Student: This site on FlgA, the flagellar basal body P-ring formation protein from Nitrobacteraceae, offers a strand edge whose greasy side chains lie between acidic loops. How does a minibinder satisfy backbone, hydrocarbon and charge together?

The target is: MRAVTIVTRWLASVVLATGISSVAQAADESVRYPVPATAIYPGDVIRDEMIMDRNFAPNIQGASAFINDRASLVGRIARRTLLAGHLIPINGLEDLKAVTRGAVVKVLVEDDGLIIVTYATSLQSGSAGMMVQLRNLDTGVTIRGIVQQDGSVRIQNG

The starting binder is: DIEEELAKFNKRVVIIPLGPDGTEQPLAFKAFARPDIKPEDTTGTLRRLLRLAGYDFPKFVDKEVN

Predicted complex (target, then binder):
Amino acid sequence: MRAVTIVTRWLASVVLATGISSVAQAADESVRYPVPATAIYPGDVIRDEMIMDRNFAPNIQGASAFINDRASLVGRIARRTLLAGHLIPINGLEDLKAVTRGAVVKVLVEDDGLIIVTYATSLQSGSAGMMVQLRNLDTGVTIRGIVQQDGSVRIQNG
Amino acid sequence: DIEEELAKFNKRVVIIPLGPDGTEQPLAFKAFARPDIKPEDTTGTLRRLLRLAGYDFPKFVDKEVN
């Protein structure tokens, strides 16, 4: 009697089909990277509407050399042409200068619940987070501080 | 933002720098304190912060104005 053999083969086929479906779903993994929506030229300030997301294979060669965070792009400046649809290299960007050499900037120094606010001429251009030298407008004394995103400078306690 | 930072310092401290002959010097800085700080009790801190900002006064008069 052949009926028992047919039932056994049916169960084995169902298990194999289920396994194949699971493998197919795992192949859809991709990594989103920010890329230019249109060409971005040297000197352009990067705006959010200039950027789109594009899917890439999860193991792209040299991935650490490319920007992977959309938020880190906005407000930076292109150092060279950034091609539409292409990965954005970290070295293809520079920070917007929040302080320009020769500009008068607000200077803050804070400690122990006290703050001093004054003005100085910056001796250097700098982006946010950079140390720059300045000349106090009242005294002409050279001071140093960290550039802030709003174009002010904070003196570090030292 | 600097305006929000300065809002925490709602006491203005008036500092009147004095020259060697005791005359007032017109300088373009402002000082502020948190409400729980007595600026007159912190003269050493004020002098240190002023020096970091590029000011070196042997004498000054300070008072709270709020």

Tutor: It pairs its second strand with target G113, I115 and V117, and sets helices alongside. All structures and binding effects here are predicted, not measured.

Student: Each round alters the incumbent, the best binder so far. Take L46A, in helix 2, where leucine rests on target L114.

Tutor: Predicted binding is unchanged, so the start stays. Alanine only grazes L114, suggesting that this packing is dispensable.

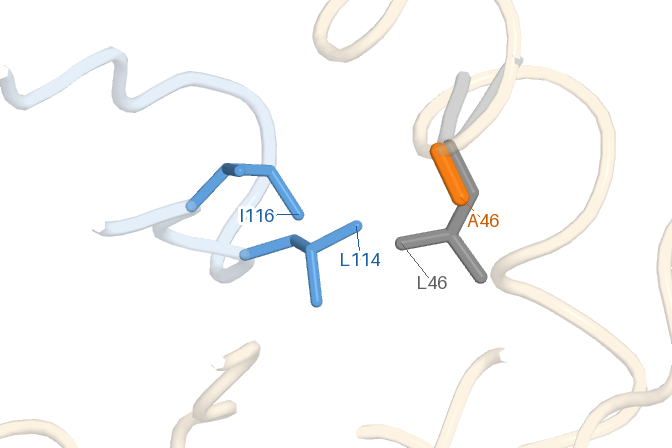
L46A beside target L114 and I116, with the old side chain gray, the new orange and target residues blue. Dashes in these pictures mark polar contacts in a single prediction; only those that persist from model to model count as bonds in the text.

Student: What about F29V with D62I? In strand 2, F29 covers target I116 and T118; D62, in strand 3, has no lasting contact.

Tutor: Predicted binding is far stronger, and both changes are kept. V29 only brushes target I116 and V117, I62 stays uninvolved, and binder L46 now reaches I116. Less bulk may let the surfaces settle together, but neither change is tested alone.

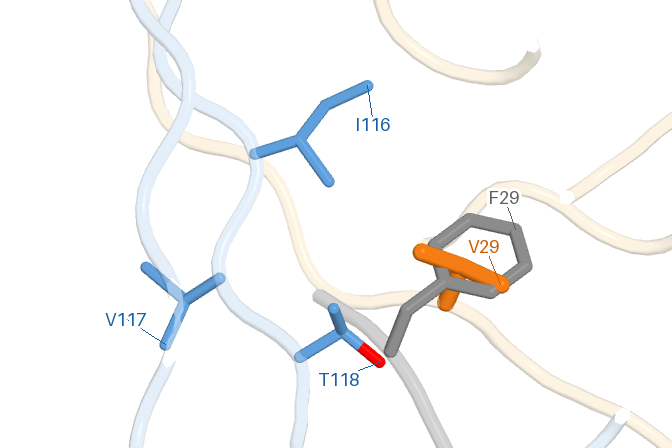
F29V near target I116, V117 and T118.

Student: And D1E with L50F? The terminal D1 sits near the like-charged target D150, while L50, in helix 2, touches target I116.

Tutor: The pair comes out far behind in the prediction. E1 has no stable partner and F50 still meets I116, so the contacts explain little. The ring may crowd the interface.

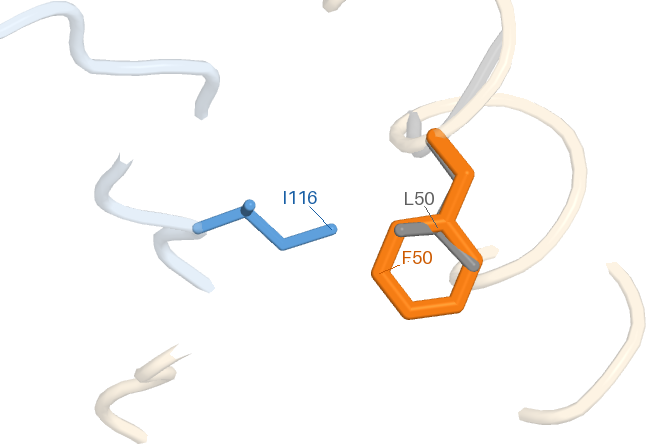
L50F beside target I116.

Student: Next are K30Y and L49F. Binder K30 pairs its backbone with target V117; L49, in helix 2, spans target V109, E110, D111, L114 and I116.

Tutor: This variant is predicted to bind worse. Y30 preserves the backbone bond, but F49 trades E110, L114 and I116 for target N157. Leucine may fit that hydrophobic patch better, though either change could be responsible.

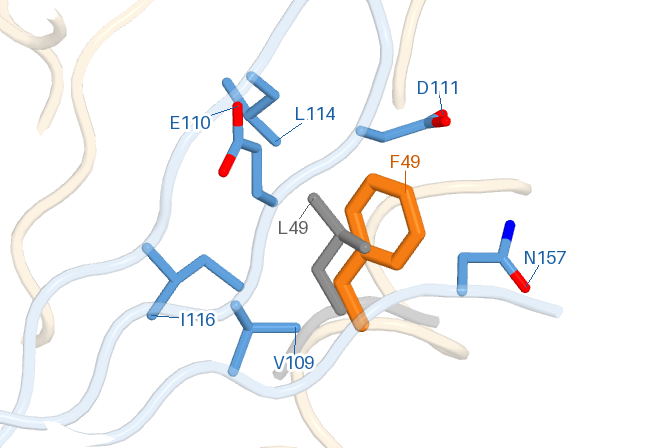
L49F among target V109, D111, L114, I116 and N157.

Student: What does A33L do? This strand 2 alanine skims target G113 and L114.

Tutor: It ties in the prediction and is not kept. Leucine reaches L114, but binder I37 lets go of that residue and other packing slips, possibly cancelling the gain.

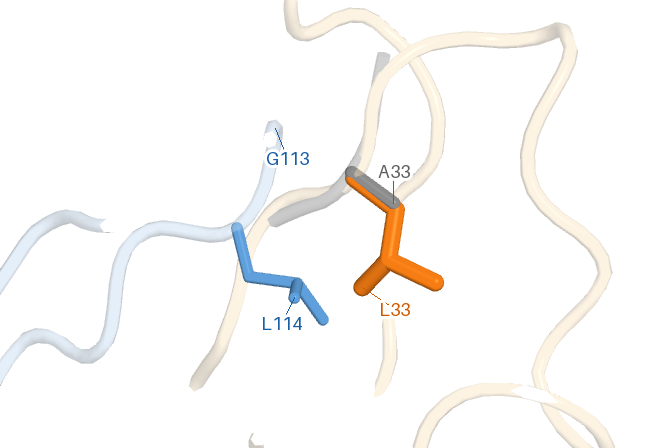
A33L beside target G113 and L114.

Student: Suppose A33L comes with F32W? Neighboring F32 pairs its backbone with target I115 and lies against I115 and V117.

Tutor: Predicted binding again holds level. W32 retains the backbone bond and V117 but loses the I115 packing, while L33 hardly reaches target L114. The larger ring seems to add nothing.

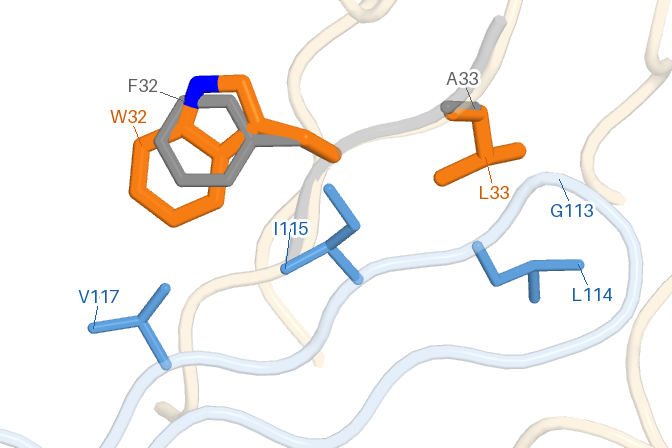
F32W and A33L along target G113, L114, I115 and V117.

Student: How about R48Y? From helix 2, the arginine forms salt bridges with target D111 and D112.

Tutor: It is predicted to bind about as well, and arginine stays. Tyrosine merely grazes target D111 and N157. The bridges may be worth little, as is common where water competes for charges.

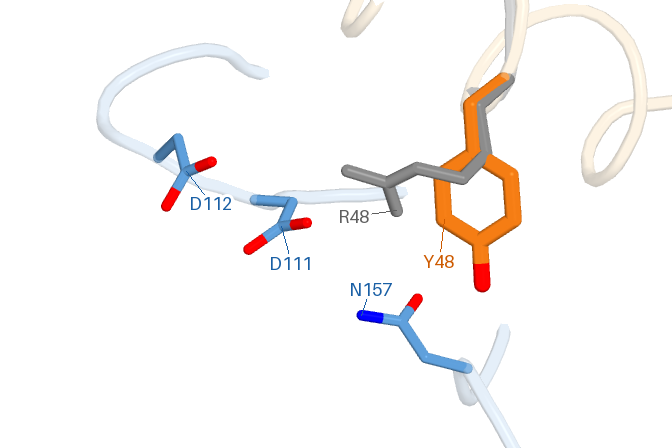
R48Y near target D111, D112 and N157.

Student: Then T42A with L46A, both in helix 2? Both old residues touch target L114, and L46 also meets I116.

Tutor: Together they are predicted to stabilize the complex, giving a new incumbent. A42 loses contact and A46 keeps very little, yet binder I15 now lies against target I116. Trimming may permit closer seating. L46A alone is neutral in the starting design, so T42A or the altered background may matter.

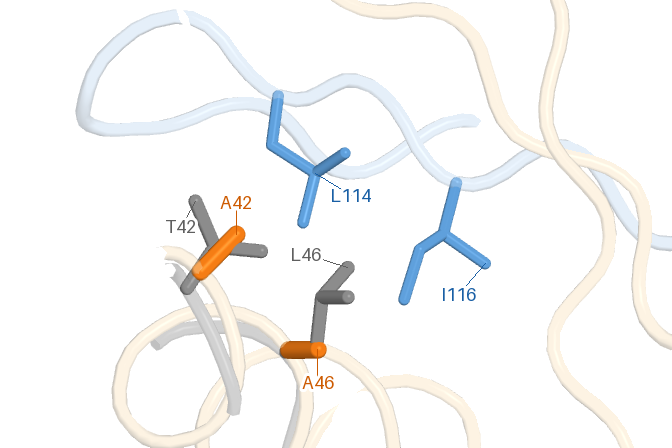
T42A and L46A near target L114 and I116.

Student: What of I2Q with A31F? I2, in helix 1, touches target L108; A31, in strand 2, touches target I116.

Tutor: Predicted binding is much weaker. Q2 shifts to target K106, F31 contacts target L114 and I116, and binder I15 loses I116. The ring may wedge into a tight space, though losing isoleucine could also cost.

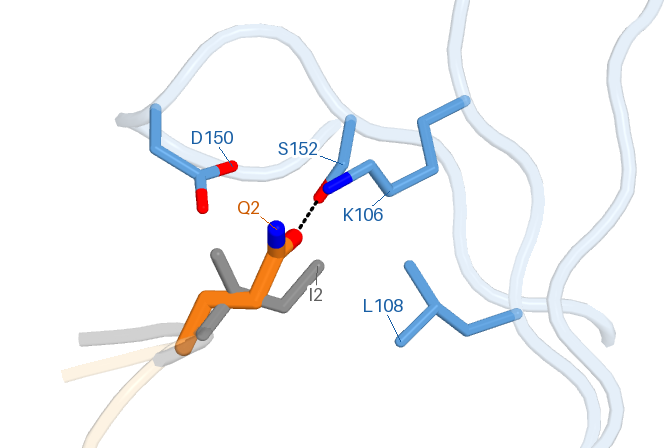
I2Q near target K106, L108, D150 and S152.

Student: And I2S with Y55R? Binder I2 rests on L108. Y55, in a loop, hydrogen-bonds to target T118 and D138 and lies against N136 and T139.

Tutor: These are predicted to destabilize the complex. S2 has no lasting contact, and R55 keeps only D138, now through a salt bridge. One charge pair may not replace tyrosine's broad fit, but the two changes cannot be separated.

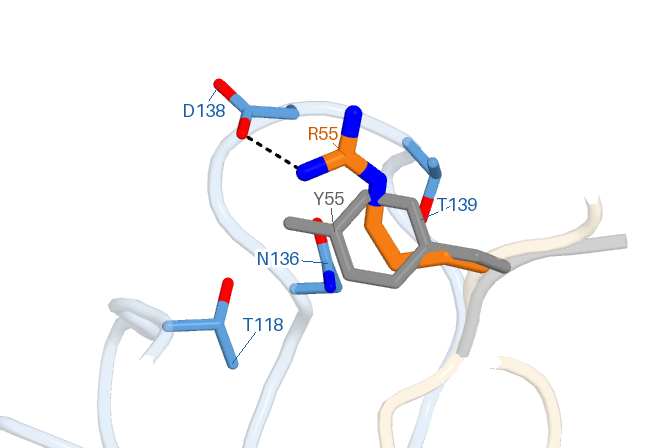
Y55R among target T118, N136, D138 and T139.

Student: Now A33L with L49V? Binder A33 still skims G113 and L114, and L49 spans the patch around target V109.

Tutor: The prediction is a draw, so the incumbent stands. L33 meets target L114, while V49 retains most of leucine's partners but drops target E110. A gain and a loss could be offsetting each other.

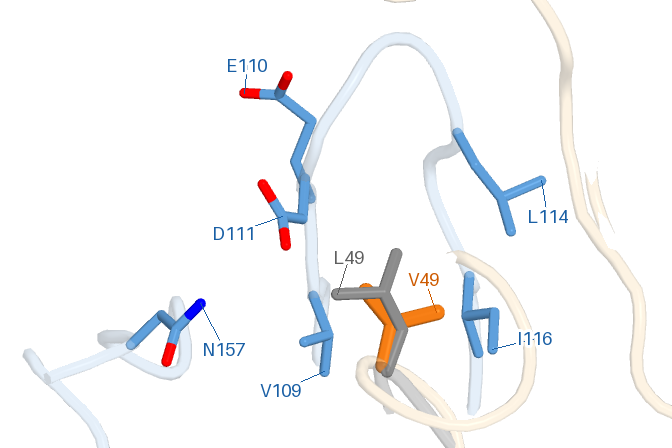
L49V among target V109, E110, D111, L114 and I116.

Student: What happens with F9Y? This helix 1 ring leans on target E110, G113 and I115.

Tutor: Predicted binding stays about the same, and phenylalanine remains. Tyrosine hydrogen-bonds to E110, which perhaps only repays the cost of taking its hydroxyl out of water.

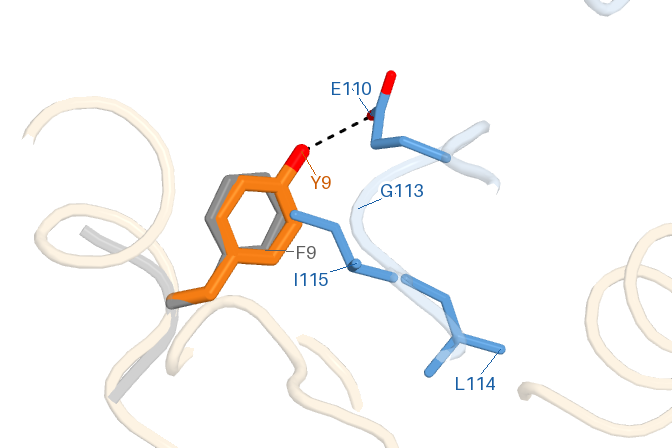
F9Y beside target E110, G113, L114 and I115.

Student: And G54H? The loop glycine's backbone hydrogen-bonds to target T139.

Tutor: That comes out behind in the prediction. Histidine reaches target V141 and I143, but the T139 bond disappears, as does binder Y55's packing against target N136. Glycine probably allows a turn that histidine distorts.

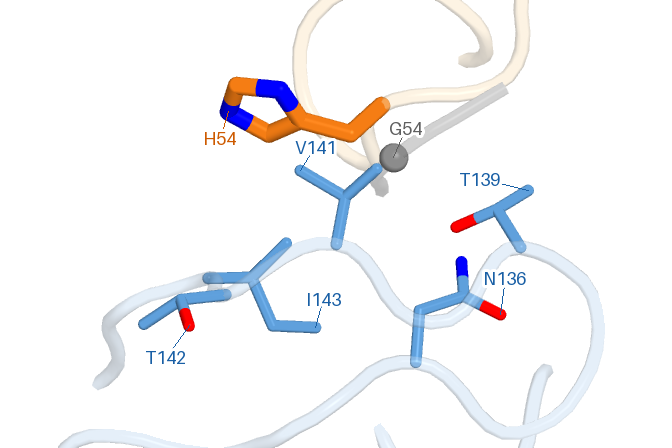
G54H near target N136, T139, V141 and I143.

Student: What about A33L alone on this incumbent, where alanine only brushes target G113 and L114?

Tutor: Here it is predicted to bind better, and it is kept. L33 rests on L114. Binder D1 and E3 gain salt bridges to target K106, while binder E5 loses its bridge to target R154. The same L114 contact brings no benefit before T42A and L46A, so context seems to matter. The tie when L49V accompanies it suggests that valine carries a cost.

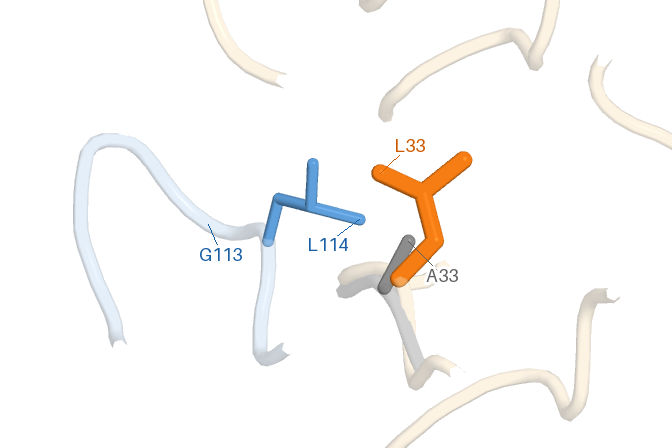
A33L next to target G113 and L114.

Student: How do L52K and A53L fare? In helix 2, L52 touches target V109, and A53's backbone bonds to target N136.

Tutor: They leave predicted binding level and are not adopted. L53 keeps the bond and adds target V107, V109, I116 and T118, while K52 moves to target I155. The extra packing may be balanced by the loss of L52.

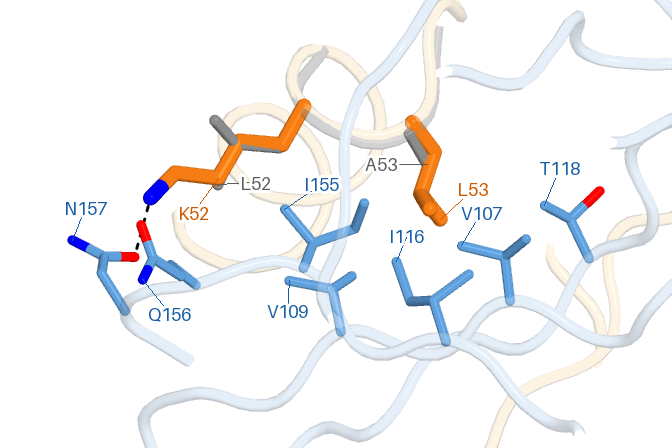
L52K and A53L near target V107, V109, I116, T118 and I155.

Student: And G44D, at a helix 2 position with no lasting target contact?

Tutor: The prediction shows no real difference, so glycine stays. Aspartate also finds no partner, which likely explains the tie.

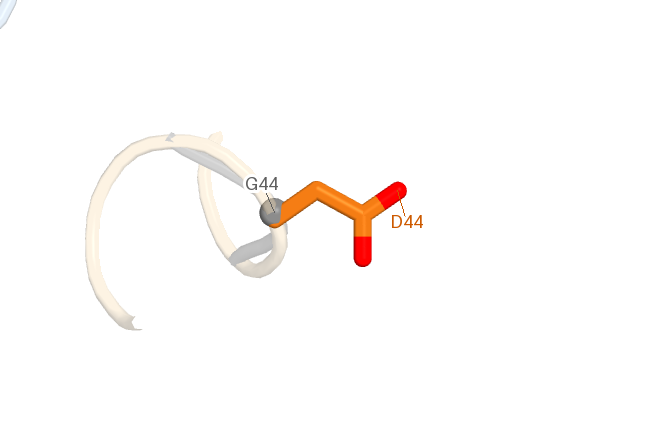
G44D, with no target residue close enough to draw.

Student: Which design is best overall?

Tutor: The one carrying F29V, A33L, T42A, L46A and D62I. It is predicted to bind far better than the start, with a confidently modelled interface.

Its sequence is: DIEEELAKFNKRVVIIPLGPDGTEQPLAVKAFLRPDIKPEDATGTARRLLRLAGYDFPKFVIKEVN

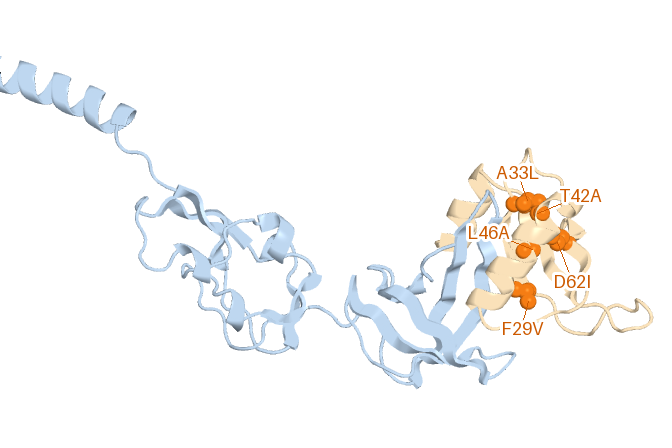
The final complex, with the target pale blue, the binder pale orange and side chains differing from the start as orange spheres.

Student: So what does this target want from a binder?

Tutor: The predictions favor backbone pairing from binder K30, F32 and R34 to target V117, I115 and G113. Around target L114 and I116 they favor modest aliphatic side chains: binder V29, A31, L49 and L50, plus L33 once positions 42 and 46 are alanine. Variants bringing phenylalanine to 31, 49 or 50, or a polar residue in place of I2, fall behind, though always with a second change present.

Near target N136 to T139, they favor keeping binder G54 and probably Y55. Extra hydrogen bonds or salt bridges do not reliably strengthen predicted binding, so preserve the strand pairing and that turn, and avoid crowding the hydrophobic center.